Designing a minibinder against a PadR-family transcription regulator

Target, a PadR N-terminal domain-containing protein from Bacteroidota: MKKYQLGEFEEVVLLTICILNNDAYSIAIKDEIESRLARTVSMGALHTALVRLEDKGYLKSFAGESTEERAGRPKRYFKITSLGKKAMQHAKSTRDELWQAIPQTVWQANLATN

Starting binder, 69 residues: SRLSRRDRRWLERLLSFYYEAYGSDVERYWRNFRSDKANPPVRRIARRLDRREFIRFARRFLRRRYGVR

The binder's first helix starts against target S26, I27, M43, H47, L50 and F78 and reaches toward target R73 and K75. A binder loop meets target S42, G44, A45 and T48. All structures and binding outcomes here are computed predictions, and none comes from an experiment. Each design modifies the incumbent, the best design so far, and its changes carry forward only if it becomes the new incumbent.

1. Binder Y18→V and Y19→D. Y18 rests on target M43, and Y19 lies against target R73 with a backbone hydrogen bond. Predicted affinity decreases sharply. No reliable pose emerges, perhaps because two broad aromatic surfaces are lost together.

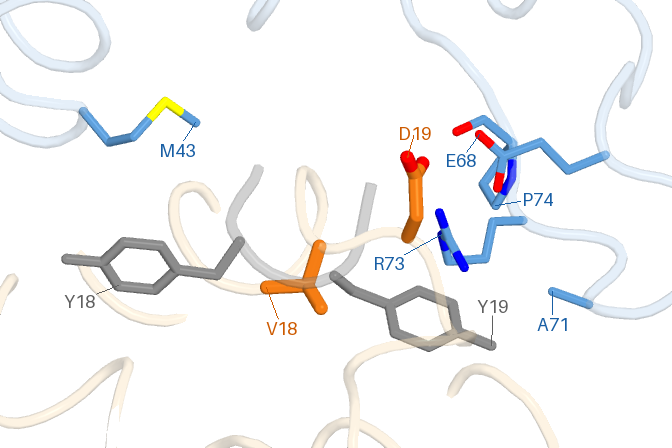
Y18→V and Y19→D laid onto the earlier pose near target M43 and R73, with old side chains gray, new ones orange and target residues blue. Throughout, dashed lines are the polar contacts of just the one model drawn; the text goes by what most predictions agree on, which may be fewer bonds.

2. Binder L14→S and Y19→H. L14 touches target H47, and Y19 touches target R73. The result is a large decrease in predicted affinity, with the binder's placement uncertain. Serine may be too small and polar to cover H47, though the two effects cannot be separated.

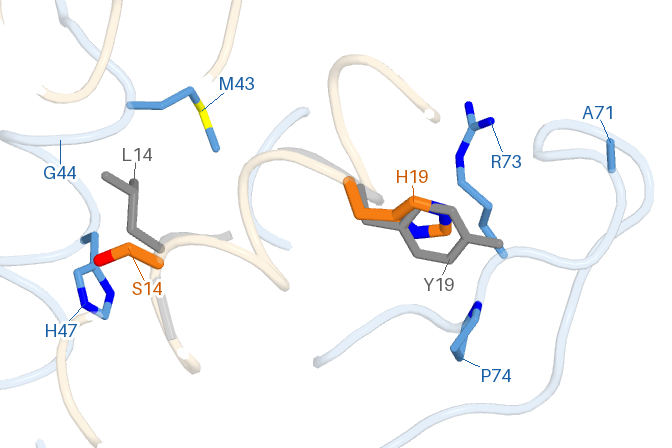
L14→S and Y19→H beside target H47 and R73.

3. Binder R13→K and E20→Q. R13 grazes target H47 and V51, while E20 contacts target K75 and has a backbone hydrogen bond to target R73. Predicted affinity decreases. There is no dependable pose to explain why.

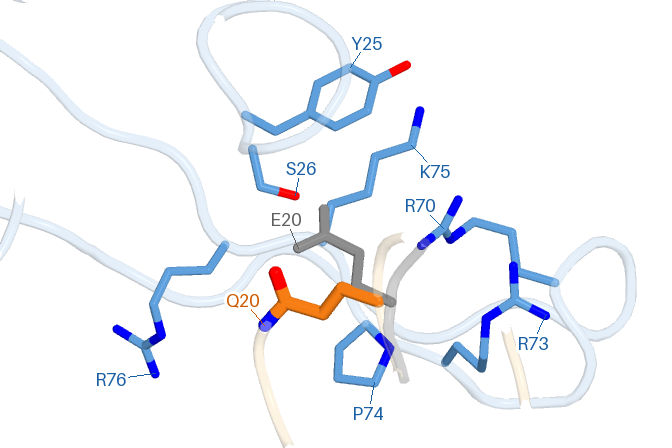
E20→Q among target R70, R73, K75 and R76.

4. Binder W10→N and D36→L. W10 leans on target H47, and D36 hydrogen-bonds to target S42 and the backbone of target A45. Predicted affinity decreases steeply. The complex is poorly defined, plausibly because both an aromatic contact and a polar anchor are removed.

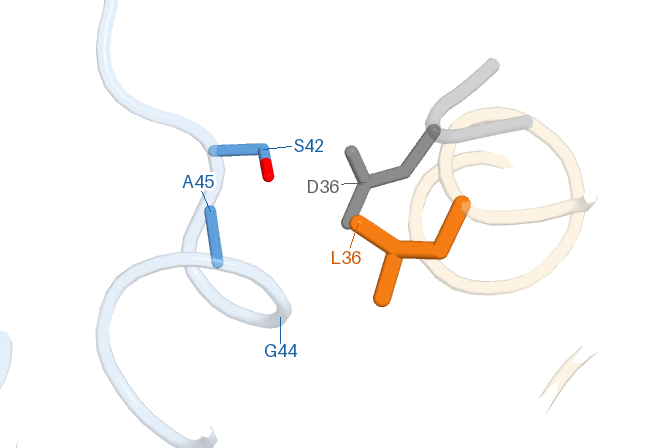
D36→L next to target S42, G44 and A45.

5. Binder W10→F and A21→D. W10 sits on target H47, and A21 on target I27. Predicted affinity increases, and this design becomes the incumbent. The binder shifts, bringing F10 onto target V51 and R52. D21 hydrogen-bonds to target S26 and H47 and forms a salt bridge with target R70. A carboxylate probably suits this cluster of donors and positive charge, although F10 may share the credit.

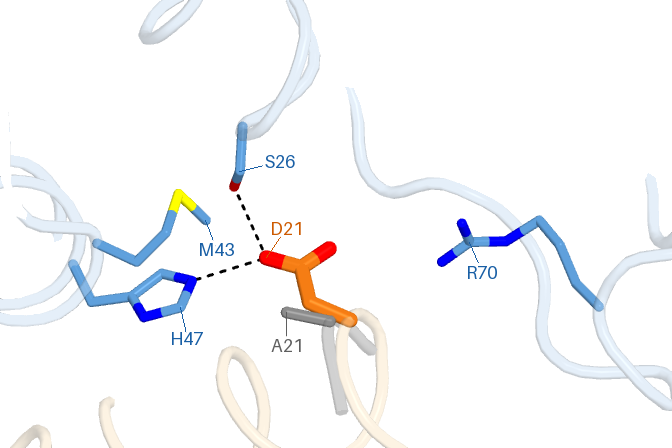
A21→D with target S26, M43, H47 and R70, the old binder laid onto the new pose.

6. Binder D21→L and N39→W. D21 links target S26, H47 and R70, while N39 touches target T48 and hydrogen-bonds to target R52. Predicted affinity decreases greatly, and no pose can be trusted. Leucine cannot make aspartate's polar bonds, and tryptophan may crowd the loop.

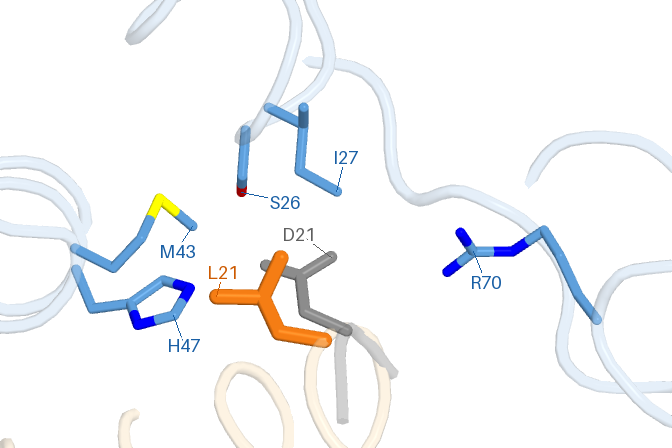
D21→L laid onto the earlier pose near target S26, H47 and R70.

7. Binder F17→L and E20→Q. F17 nestles among target H47, L50, V51, R76 and F78, and E20 forms a salt bridge with target R76. Predicted affinity is essentially unchanged, so the incumbent stays. L17 keeps those neighbours except V51, Q20 hydrogen-bonds to R76, and binder R13 pairs with target D55. Both replacements seem to do much the same job as the originals.

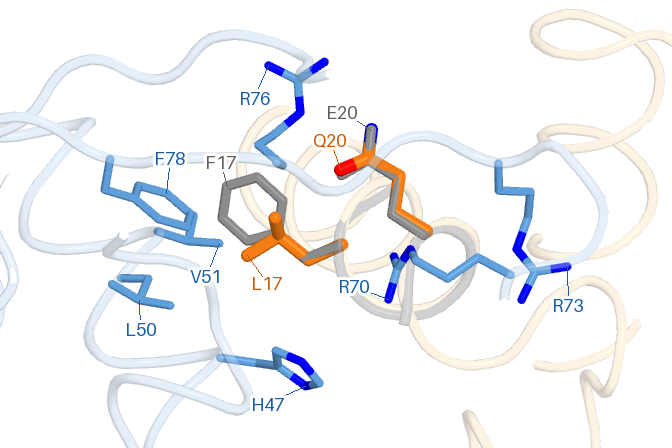
F17→L and E20→Q facing target H47, L50, R76 and F78.

8. Binder D21→A and Y22→F. D21 engages target S26, H47 and R70, and Y22 covers target M43 and H47. A large decrease in predicted affinity follows. The binder slips toward its starting arrangement, with A21 on target I27, F22 on M43 and F10 on H47. This suggests that the aspartate holds the newer pose in place.

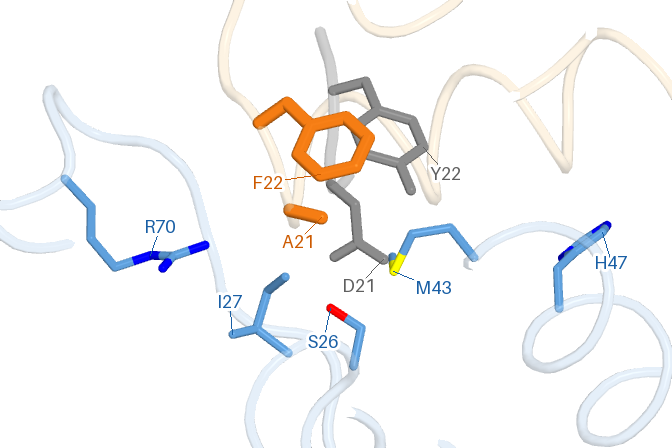
D21→A and Y22→F with target S26, I27, M43, H47 and R70.

9. Binder F17→N and N32→S. F17 occupies the patch around target L50, V51 and F78, and N32 rests against target G44. Predicted affinity decreases markedly. N17 contacts only target H47, and S32 hardly reaches G44. A polar amide is probably a poor match for the hydrophobic patch, and the shorter serine may add to the cost.

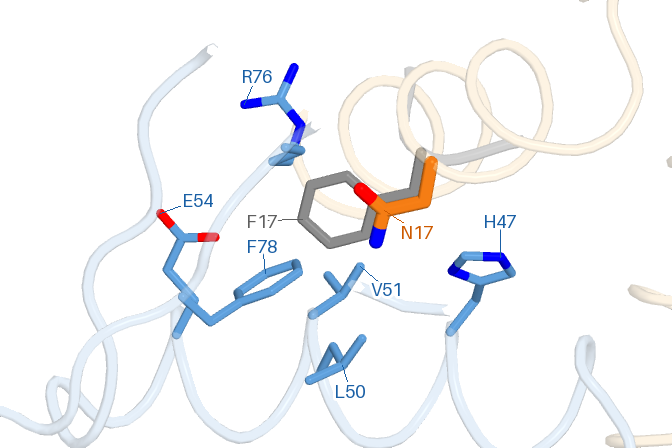
F17→N beside target H47, L50, V51 and F78.

10. Binder Y22→F and P41→T. Y22 lies on target M43 and H47, and P41 on target R52. Predicted affinity increases, giving a new incumbent. F22 keeps both contacts, while T41 only brushes R52. Binder L14 and D36 now engage target T48, and binder N39 lets go of T48 and R52. The gain could come from shedding a hydroxyl beside methionine, from freeing the backbone of proline, or from both.

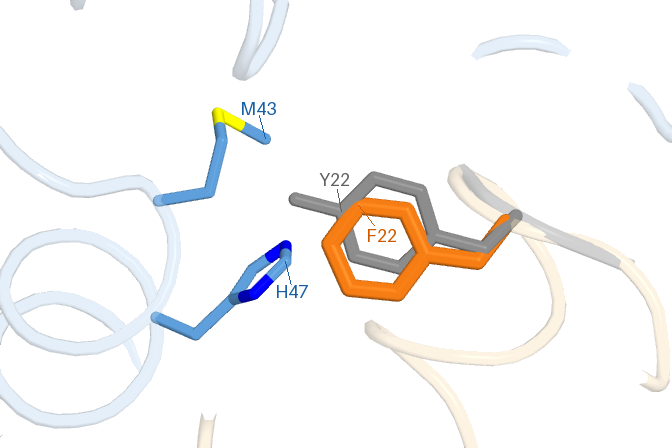
Y22→F against target M43 and H47.

11. Binder R6→D and F17→L. R6 has no lasting target contact, and F17 touches target L50, V51, R76 and F78. Predicted affinity increases, and both changes enter the incumbent. L17 settles against target H47, and binder N39 returns to target T48. The contacts do not explain the gain, although D6 might help by reducing the binder's considerable positive charge near an arginine-rich site.

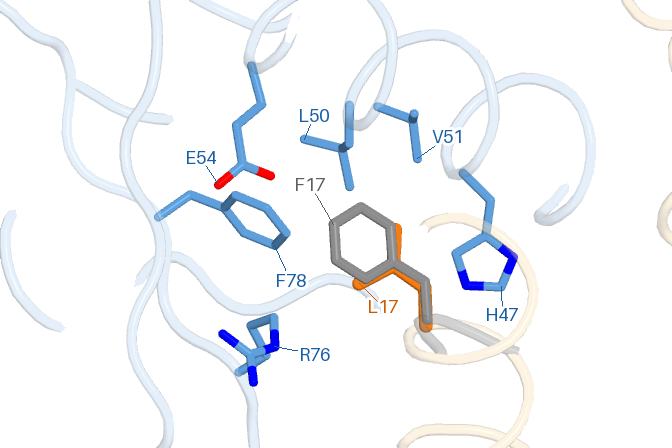
F17→L among target H47, L50, V51, R76 and F78.

12. Binder F10→T and L17→I. F10 covers target V51 and R52, and L17 meets target H47. This time predicted affinity decreases. T10 only skims target V51 and D55, whereas I17 still reaches H47, so the missing ring is the likelier cause.

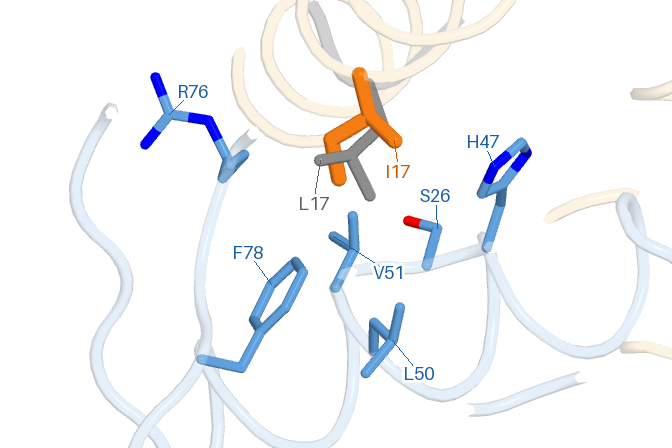
L17→I near target H47, L50 and V51.

13. Binder N32→D and E53→D. N32 touches target M43 and hydrogen-bonds to target H47 and the backbone of target G44, while E53 has no consistent target partner. Predicted affinity decreases. D32 merely rests on G44, and binder R13 loses its salt bridge to target D55. The position may need an amide, which can donate a hydrogen bond as well as accept one.

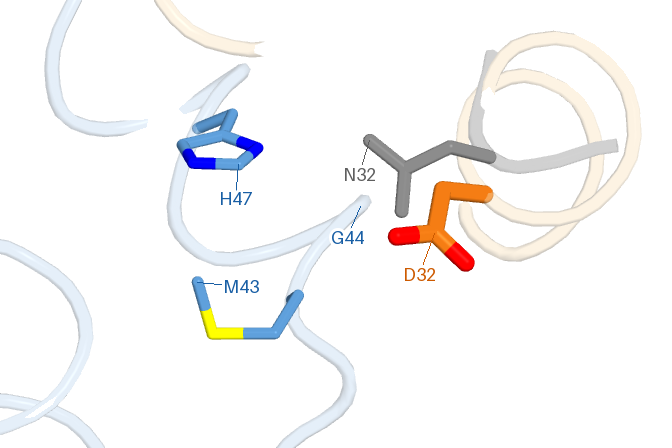
N32→D with target M43, G44 and H47.

14. Binder D21→P and V42→R. D21 bonds to target S26, H47 and R70, and V42 grazes target T48. Predicted affinity decreases sharply, leaving no credible pose. Proline removes the carboxylate and may distort the helix, and the arginine's contribution is unclear.

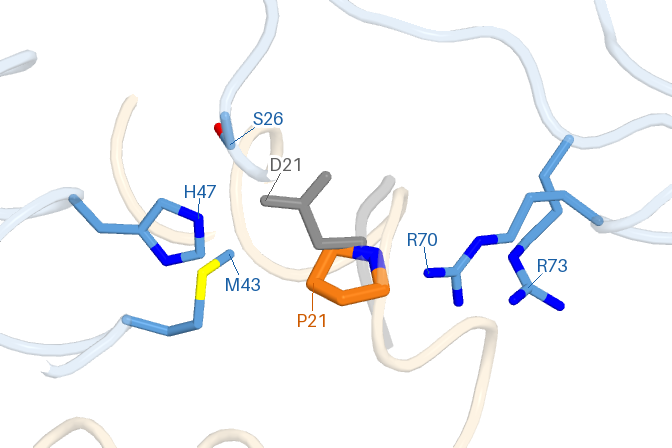
D21→P near target S26, H47 and R70.

15. Binder D21→S and D36→L. D21 joins target S26, H47 and R70, and D36 sits against target A45. The decrease in predicted affinity is large. S21 keeps only the hydrogen bond to H47, binder N32 loses its own bond to that histidine, and L36 touches target G44 and A45. A short, neutral hydroxyl seems unable to replace the carboxylate, though L36 may also hurt.

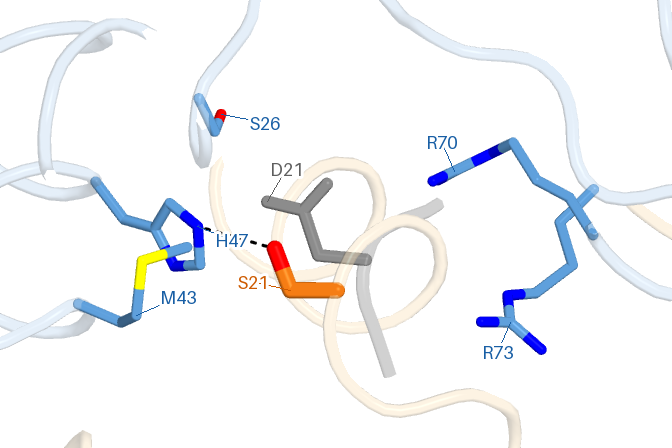
D21→S facing target S26, H47 and R70.

16. Binder D21→A and N32→A. Both old residues hydrogen-bond to target H47, with D21 also holding target S26 and R70, and N32 target M43 and G44. Predicted affinity decreases steeply. The pose moves, A21 lands on target I27 and M43, and A32 makes no stable contact. The shift resembles that of design 8, again suggesting that these polar bonds position the binder.

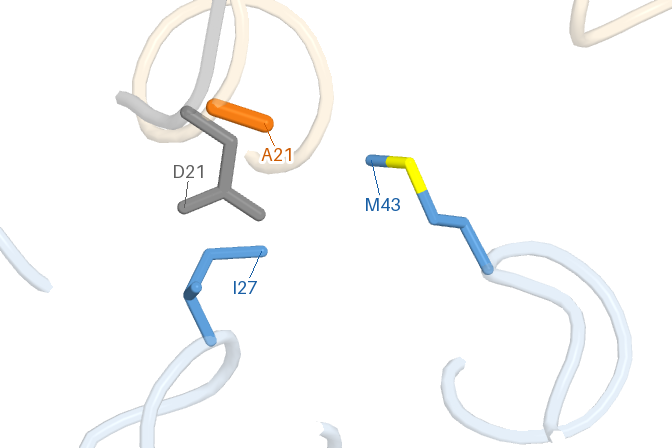
D21→A with target I27 and M43, the old binder laid onto the new pose.

17. Binder S35→R and P40→D. S35 lightly touches target S42, G44 and A45, and P40 has no persistent target contact. Predicted affinity decreases. R35 only brushes S42, D40 finds no partner, and binder N32 loses its hydrogen bond to target H47. Any effect is probably indirect, perhaps through the shape of the intervening loop.

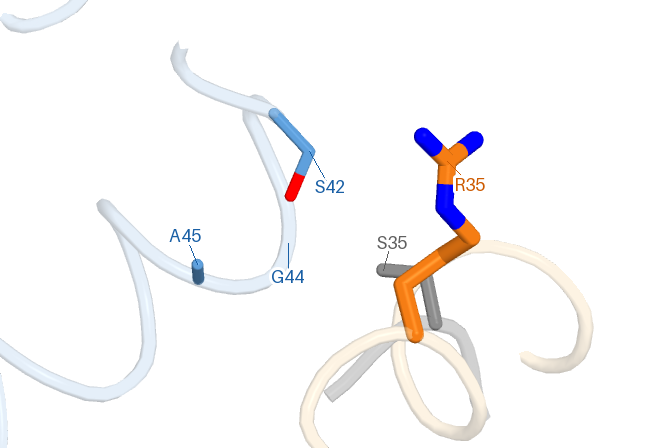
S35→R beside target S42, G44 and A45.

18. Binder R13→L and F22→Y. R13 lies along target V51 and pairs with target D55, while F22 covers target M43 and H47. Predicted affinity decreases greatly. L13 keeps V51 as binder R9 takes over the salt bridge. Y22 loses M43, and binder N32 loses its hydrogen bonds to target G44 and H47. The restored hydroxyl may disturb this corner, consistent with design 10, but neither design isolates it.

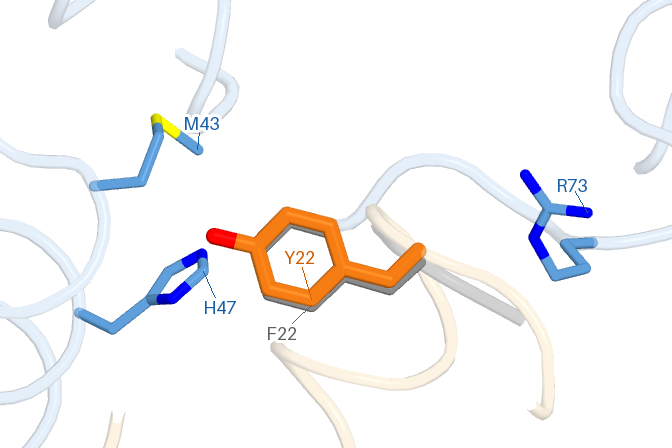
F22→Y near target M43, H47 and R73.

Design 11 is the best overall. It carries R6→D, W10→F, F17→L, A21→D, Y22→F and P41→T, with a confidently modelled interface and a large increase in predicted affinity over the start.

Final binder: SRLSRDDRRFLERLLSLYYEDFGSDVERYWRNFRSDKANPTVRRIARRLDRREFIRFARRFLRRRYGVR

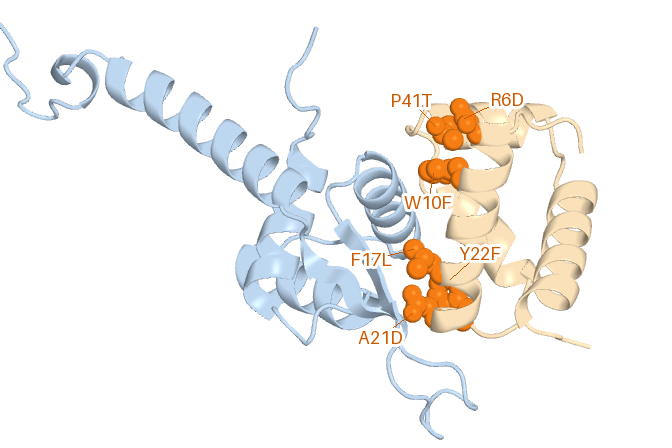
The whole final complex, with the target pale blue, the binder pale orange and side chains that differ from the start as orange spheres.

The predictions favor a binder that surrounds target H47 with hydrophobic side chains and well-placed polar groups. Because changes come in pairs, each preference is an inference. The strongest is for aspartate at binder position 21, linking target S26, H47 and R70. Asparagine at binder position 32 adds hydrogen bonds to H47 and the backbone of target G44.

Around this polar centre, the predictions favor phenylalanine at binder position 10 for target V51 and R52, phenylalanine at 22 for target M43 and H47, and leucines at 14 and 17 against H47. At the edges, binder R13 and E20 complement the charges of target D55 and R76, and binder Y19 lies along target R73. The predictions disfavor replacing D21 or N32, putting small or polar residues at binder positions 10, 14 or 17, removing the tyrosines at 18 and 19 together, and placing leucine at loop position 36.